Mutating a minibinder against 2-C-methyl-D-erythritol 4-phosphate cytidylyltransferase

The target is 2-C-methyl-D-erythritol 4-phosphate cytidylyltransferase from Spirosomataceae, with this sequence: MKKYAIIVAGGSGSRMRSNLPKQFIEIGGLPVLMHTLIRFKEAFADINLILVLPDNQFDFWEELCQKHHFTVAHQLVKGGNSRFQSGKNGLSVIETDGIVAVHDGVRPFVSTDIIRESFEVAQEKGTAVVSVASKDSVRVNGQAIDRQTVRLIQTPQTFQVSIIKKAFETEELSTFTDDASVVEFAGFEINLIEGSYENIKITTPEDLEWAEIILKRNA

The starting design is a 68-residue minibinder: GRRYTPYLYIWDDEEEPGLFTATLALEDEDGEVEYFTDDFYADEDDESAFVTFEVGDYIVRIPREALR

Here is the predicted structure of the unmutated complex.
Amino acid sequence: MKKYAIIVAGGSGSRMRSNLPKQFIEIGGLPVLMHTLIRFKEAFADINLILVLPDNQFDFWEELCQKHHFTVAHQLVKGGNSRFQSGKNGLSVIETDGIVAVHDGVRPFVSTDIIRESFEVAQEKGTAVVSVASKDSVRVNGQAIDRQTVRLIQTPQTFQVSIIKKAFETEELSTFTDDASVVEFAGFEINLIEGSYENIKITTPEDLEWAEIILKRNA
Amino acid sequence: GRRYTPYLYIWDDEEEPGLFTATLALEDEDGEVEYFTDDFYADEDDESAFVTFEVGDYIVRIPREALR
């Protein structure tokens, strides 16, 4: 069974107040995006990594790979004008059936156990979407609801290749928030698996501070 | 490092059926709060069990029955 990971990176650094795209900011001396790619390679040595990146960042990325002597094999794919189109572009280079995870390039701390579980569940059930319970109260029209029924969705979002490719044959809709919403719109069941509150998406300077703490704990 | 406690508040629109407003309040350890507000649509004729929407940096999945 073939294993793929589509790593999507393309956000600006605007909330970081930096000219450097956030996926290239260094934590522990290594770009965030490199931490992410390494984590998937550690989970599966035979994984096929597909990095979706804006094409105007390809040259800078190659320069970073040389600077850091980064040898993790991956295929570069041009990003689109939306997360949906970038995901579709990454899917287009997968020609053999298997299991594919789609993952935010700025989530470098996903555990290898979560990655492995997501592939196992997707192989068995078709889909596996990493999520955590809401950490605190949720209110609808002033009334508290059971926070365990409210899920905060993370990545990886992992699917049988045939399922996600079929789902992405649709036109893009403004209601699509993530790959799971596309797959669910197509009529496939979404199976949630337990994530971690440490599986953060790095978007702000405060996230970088926490990222350094997480790295020190693992050192 | 700074940790946030997220609070999520959802209200239906009094005049437009199926329109909701979600407010995400991120409270830090010092009691300072940052707010994000986004609208989302949950079509009344849709029979799906869940609604997914984005507010701030969070993608939220909620049972449709919780919005009724």

The site centres on two exposed stretches of target backbone. The binder's first strand pairs with target S137, R139 and N141, while its fifth strand pairs with R151 and I153. Binder side chains cover the hydrophobic residues nearby, including V138, V140, L152 and I153, and binder D57 and R61 form salt bridges with target R15 and E184.

All structures and binding outcomes here come from a computer model, and none has been measured experimentally. Each round mutates the working design, meaning the best one so far, and is judged against it.

We begin with T52S, in the binder's fourth strand, and the predicted hold on the target is essentially unchanged. Threonine rests against target T177, whereas serine, lacking the methyl group, only grazes it. That contact seems to contribute little. The working design keeps T52.

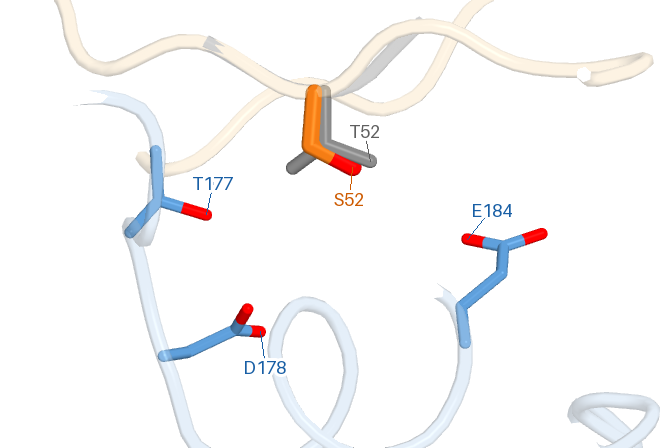
T52S beside target T177, D178 and E184, with the old side chain in gray, the new one in orange and target residues in blue. Here and below, any dashes link polar atoms that lie close in one sampled model; the description keeps to bonds found in a majority of the models.

With Y7H installed in the first strand, the model predicts an equivalent binder. Tyrosine lies against target D136, while histidine makes a hydrogen bond to S137. One modest contact apparently replaces another, and Y7 stays.

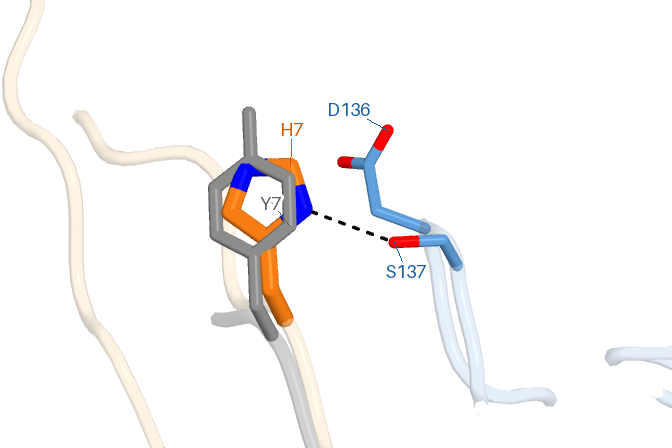
Y7H with target D136 and S137.

After I59K, in the fifth strand, the binder shows a large loss in predicted affinity. Isoleucine sits against target I153, T177 and D178, and its backbone pairs with I153. With lysine, the model cannot place the binder reliably. The likely problem is putting a flexible, charged side chain in a sheltered spot, a cost that the nearby acidic D178 does not appear to repay. I59 is retained.

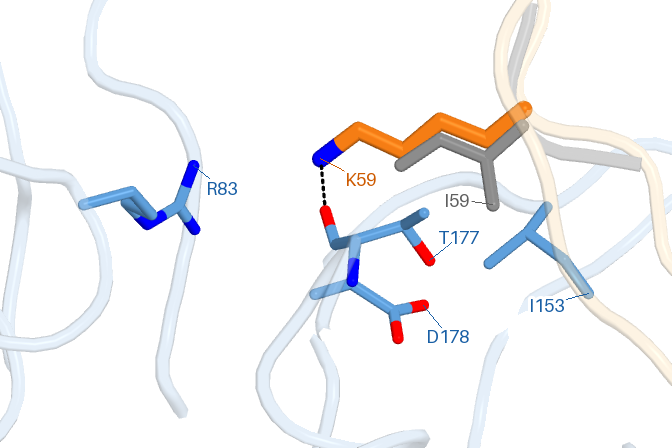
I59K among target R83, I153, T177 and D178.

With R3F, T5H, Y7I and A66I together, the modelled grip stays about the same. F3 leans on target K135 and W210, where arginine only brushed W210. H5 largely loses threonine's contact with D136, while I7 preserves tyrosine's. In a loop near the C-terminus, I66 reaches target V140 as well as I145, and binder D12 gains a hydrogen bond to N141. More contact does not guarantee a better prediction, though gains and losses could be cancelling here. None of the four is kept.

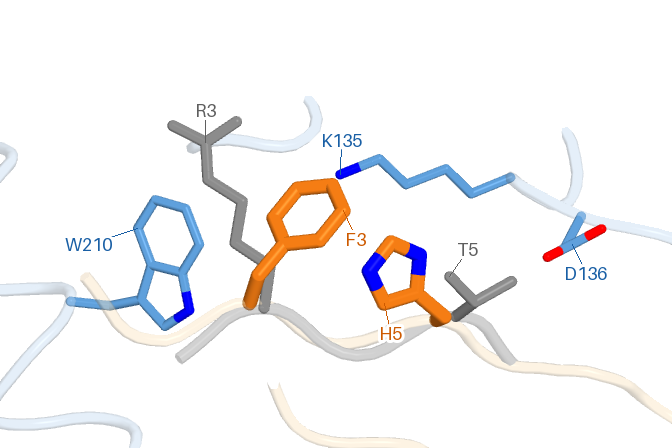
R3F and T5H near target K135, D136 and W210.

Combining T5V, I10R, I59L and P63E gives a binder predicted to be far inferior. Beforehand, T5 touches target D136, I10 covers V140, I59 sits against I153 and P63 meets T149. The variant has no dependable bound structure to compare. I10R is a plausible culprit, since it puts a charge against a hydrophobic residue in the middle of the strand pairing, but the round cannot separate the mutations. All are dropped.

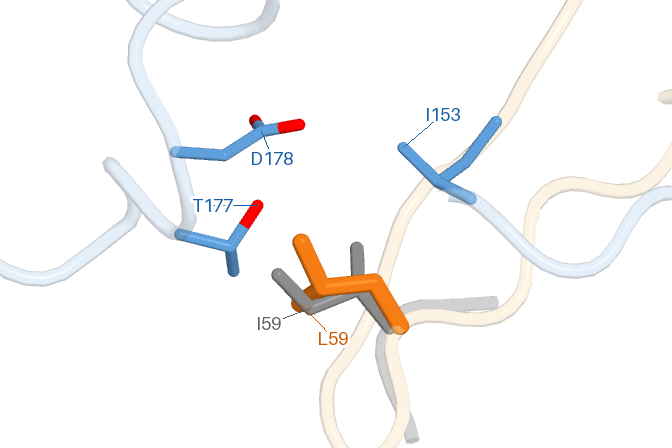
I59L with target I153, T177 and D178.

After L8Y, T52R, E54R and Y58F, predicted affinity falls sharply. In the working design, L8 lies against target V138, T52 and more loosely E54 meet T177, and Y58 touches L152. Again the model finds no convincing way to dock the variant. Tyrosine may be too bulky for leucine's place, or the neighbouring arginines may disturb the fourth strand. Neither idea is tested alone, and the working design stands.

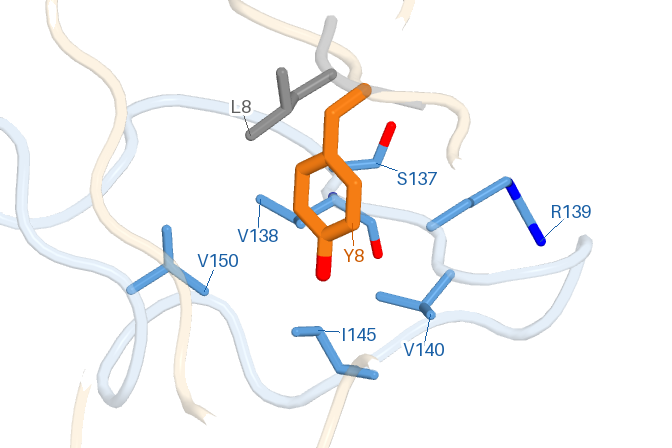
L8Y, with the variant laid onto the earlier design's pose, among target S137, V138, R139, V140, I145 and V150.

With Y4D, in the N-terminal loop, the predicted hold tightens. Tyrosine makes only glancing contact with target E206, whereas aspartate forms a salt bridge with K135. Binder T5 also settles differently, meeting K135 and Y197 and exchanging simple contact with D136 for a hydrogen bond. Because this is a single mutation, it earns the credit, probably by giving the target lysine a charge partner and repositioning the adjacent chain. Y4D enters the working design.

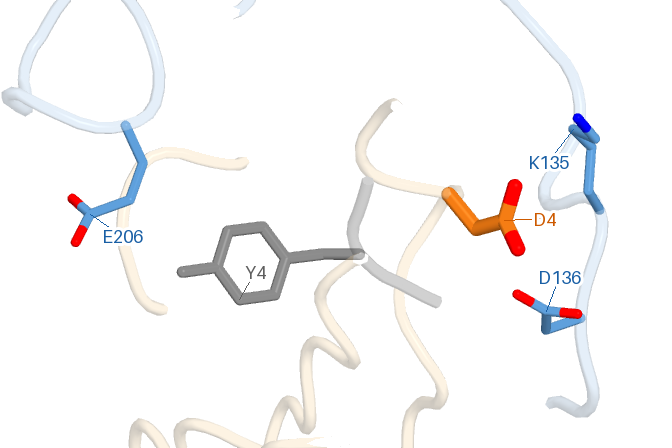
Y4D with target K135, D136 and E206.

With Y9H, E29K and I59L in place, the model expects an inferior binder. H9 still lies along target R139, as tyrosine did, and K29 just reaches E209 from a loop position that had no steady partner. L59 reproduces isoleucine's contacts, so leucine can be accommodated and is unlikely to explain the earlier collapse by itself. The visible losses are elsewhere: binder T5 gives up its hydrogen bond to D136 and its contact with Y197, and Y7 leaves D136. Which mutation causes this is unclear, and none is carried forward.

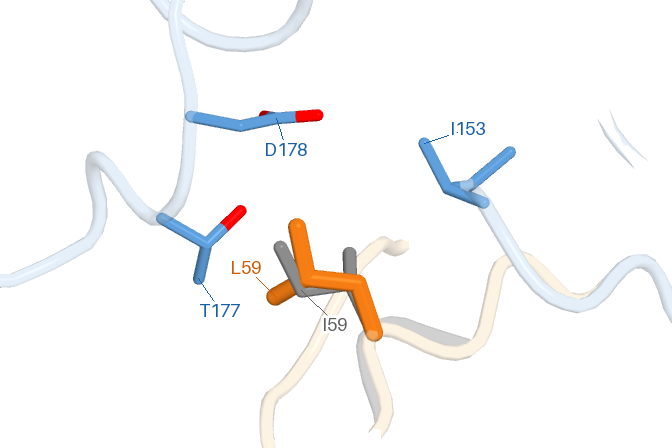
I59L against target I153, T177 and D178.

E29D alone leaves predicted affinity level with the working design. Neither acid makes a lasting contact with the target, so shortening this loop side chain has little to alter. E29 remains for the next round.

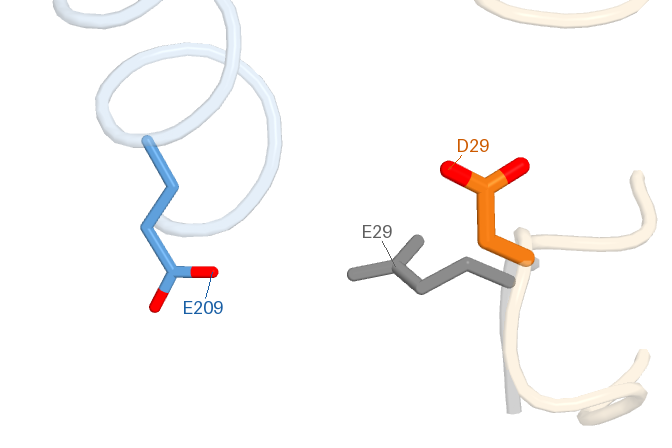
E29D and target E209.

With R2L, P6M, L8M and W11Y, the computed hold grows stronger. R2 touched target W210 but brought its positive charge close to K135. Leucine removes that repulsion and lies against E206, E209 and W210. M6 keeps proline's contact with L152 and adds a backbone hydrogen bond to D136. Unlike proline, methionine has a backbone NH to donate, which suits a strand. M8 preserves the contact with V138 and the pairing with S137 and R139, and Y11 takes over from tryptophan against N141.

The gain comes even though binder D4 loses its salt bridge and T5 loses its contact with K135 and its hydrogen bond to D136. Positions 2 and 6 offer the most evident explanations, but neither is isolated. All four mutations are adopted.

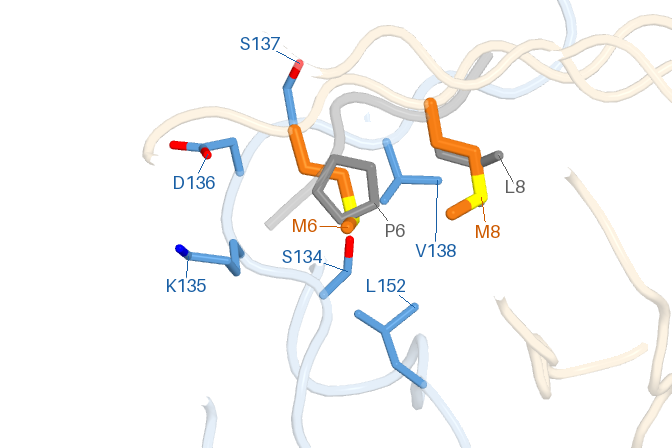
L8M and P6M with target S134, K135, D136, S137, V138 and L152.

Installing R3N, E29D and A66L yields what is predicted to be a superior binder. R3 has by now acquired a backbone hydrogen bond to target K135 and a salt bridge with D207, and asparagine trades these for contact with W210. D29 still has no steady partner, and L66 skims V140 and I145, as alanine did, along with T149. Meanwhile, binder L2 gains a backbone hydrogen bond to K135, and M6 now touches K135 and pairs with the backbone of S137.

This extended strand pairing may be the source of the benefit. E29D made no clear difference alone, which points toward the other two mutations without deciding between them. All three join the working design.

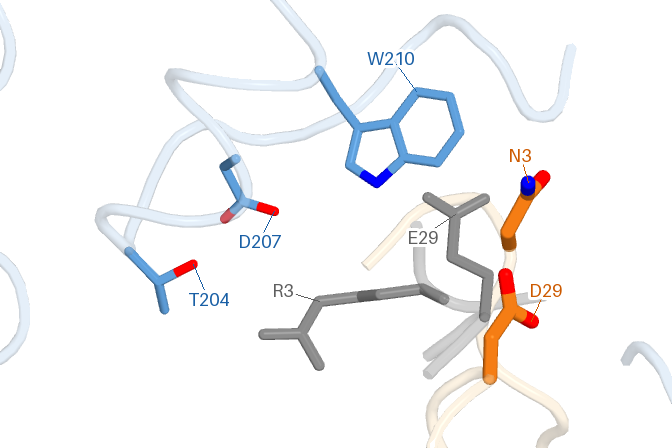
R3N and E29D, shown with target T204, D207 and W210.

After Y58E, the binder shows parity in predicted affinity with the working design. Glutamate meets target L152 just as tyrosine did, presumably through the carbon portion of its side chain. Neighbours in a strand point in opposite directions, which may explain why position 58 accepts this charge while position 59 does not accept lysine. Y58 is kept.

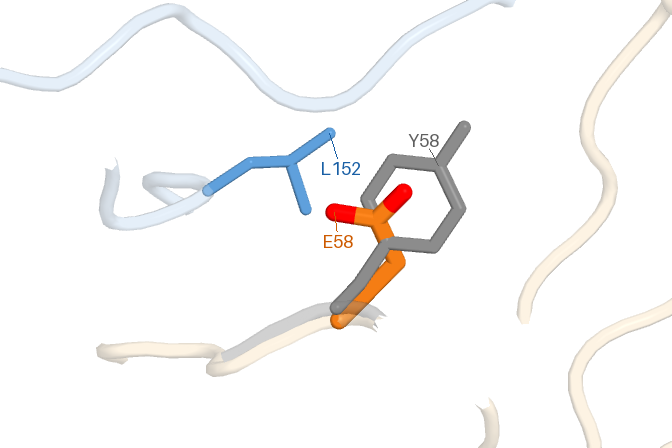
Y58E beside target L152.

With Y11F, the modelled hold barely moves. Both rings rest against target N141, suggesting that tyrosine's hydroxyl adds little. The working design retains Y11.

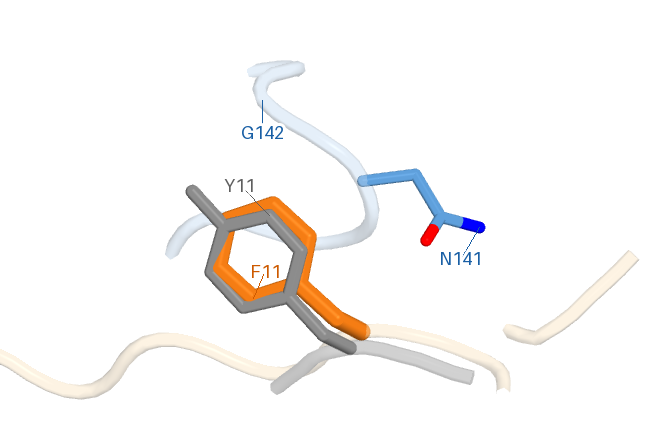
Y11F with target N141 and G142.

Carrying Y7F, Y11F, E54T and L67Y, the binder is predicted to be a weaker one. F7 and F11 keep the tyrosines' contacts with target S137 and N141. T54 sits more firmly against T177 than glutamate did, and Y67 brushes N141 in addition to leucine's light touch on V140. These contacts do not explain the decline. Y11F was neutral alone, so suspicion falls on the others or on the combination, and the set is discarded.

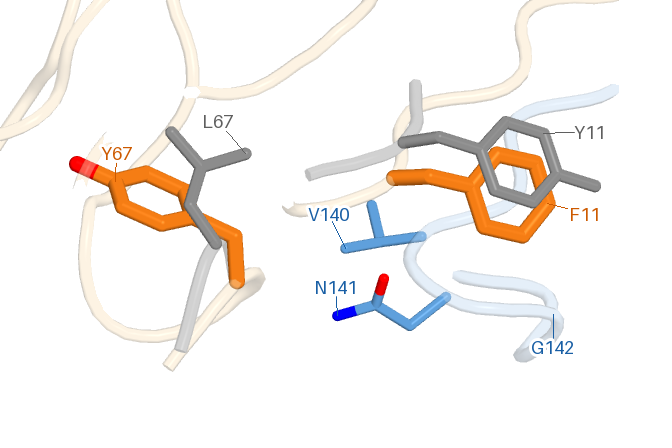
Y11F and L67Y near target V140, N141 and G142.

F36W, in the third strand, brings no clear change in predicted affinity. Phenylalanine only grazes target R15, and the larger tryptophan finds no consistent contact at all. The position appears peripheral, and F36 stays.

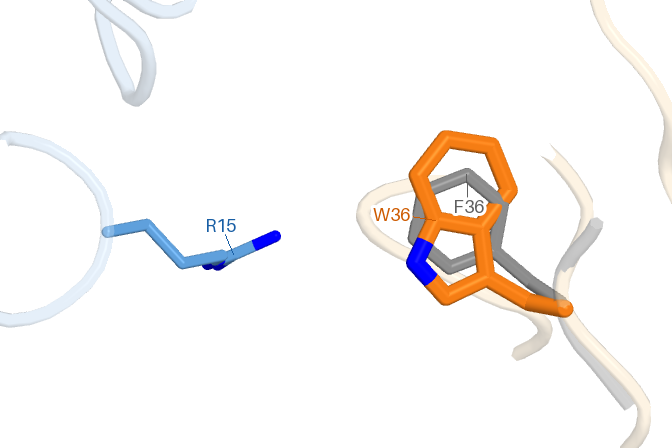
F36W and target R15.

With G1Y, Y9E and D12T, the predicted hold loosens. Y1 makes a backbone hydrogen bond to target K135, where glycine hovered near K135 and W210. T12 keeps aspartate's backbone bond to N141 and adds further hydrogen bonding and contact there, and binder L66 closes onto I145. Against this, binder N3 leaves W210, and E9 scarcely reaches R139 despite their opposite charges. A tyrosine ring lying along the arginine may serve better than an acid that forms no salt bridge, though the other mutations could share the blame. None is adopted.

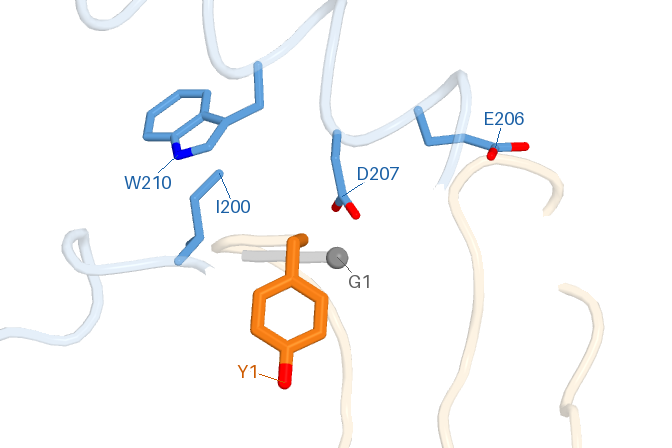
G1Y with target I200, E206, D207 and W210.

The best design overall carries R2L, R3N, Y4D, P6M, L8M, W11Y, E29D and A66L. It is predicted to bind far better than the starting design, and its interface is modelled with confidence. Its sequence is: GLNDTMYMYIYDDEEEPGLFTATLALEDDDGEVEYFTDDFYADEDDESAFVTFEVGDYIVRIPRELLR

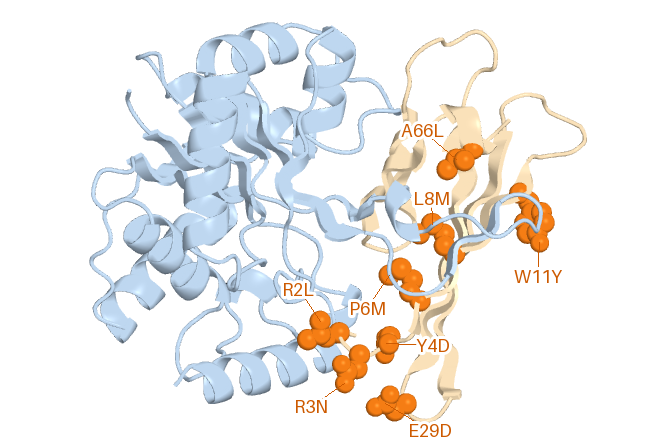
The whole final complex, with the target in pale blue, the binder in pale orange and the side chains that differ from the start as orange spheres.

For this target, the predictions favor a binder that pairs backbone with both S137 to N141 and R151 to I153, and lays hydrophobic side chains alongside. On the binder, that means methionine or leucine at 8 against target V138, isoleucine at 10 against V140, and above all isoleucine at 59 against I153. Binder I62 and P63 cover V150 and T149. The salt bridges from binder D57 and R61 to target R15 and E184 are present at both start and finish, although no round tests them.

The predicted gains all involve the binder's N-terminus, near target K135 and W210. Aspartate at 4 helps on its own, even though its salt bridge does not persist. Leucine at 2, asparagine at 3 and methionine at 6 arrive in successful groups, consistent with a preference for less positive charge near K135 and for backbone that can extend the strand pairing. Tyrosine at 9 is worth keeping, since both replacements occur in designs predicted to be weaker, while binder positions 7, 11, 29, 36, 52 and 58 each tolerate the single change tried.

The clearest thing to avoid is lysine at binder position 59. Arginine at 10, tyrosine at 8 and the arginine pair at 52 and 54 also call for caution, though the evidence against them comes only from combined mutations.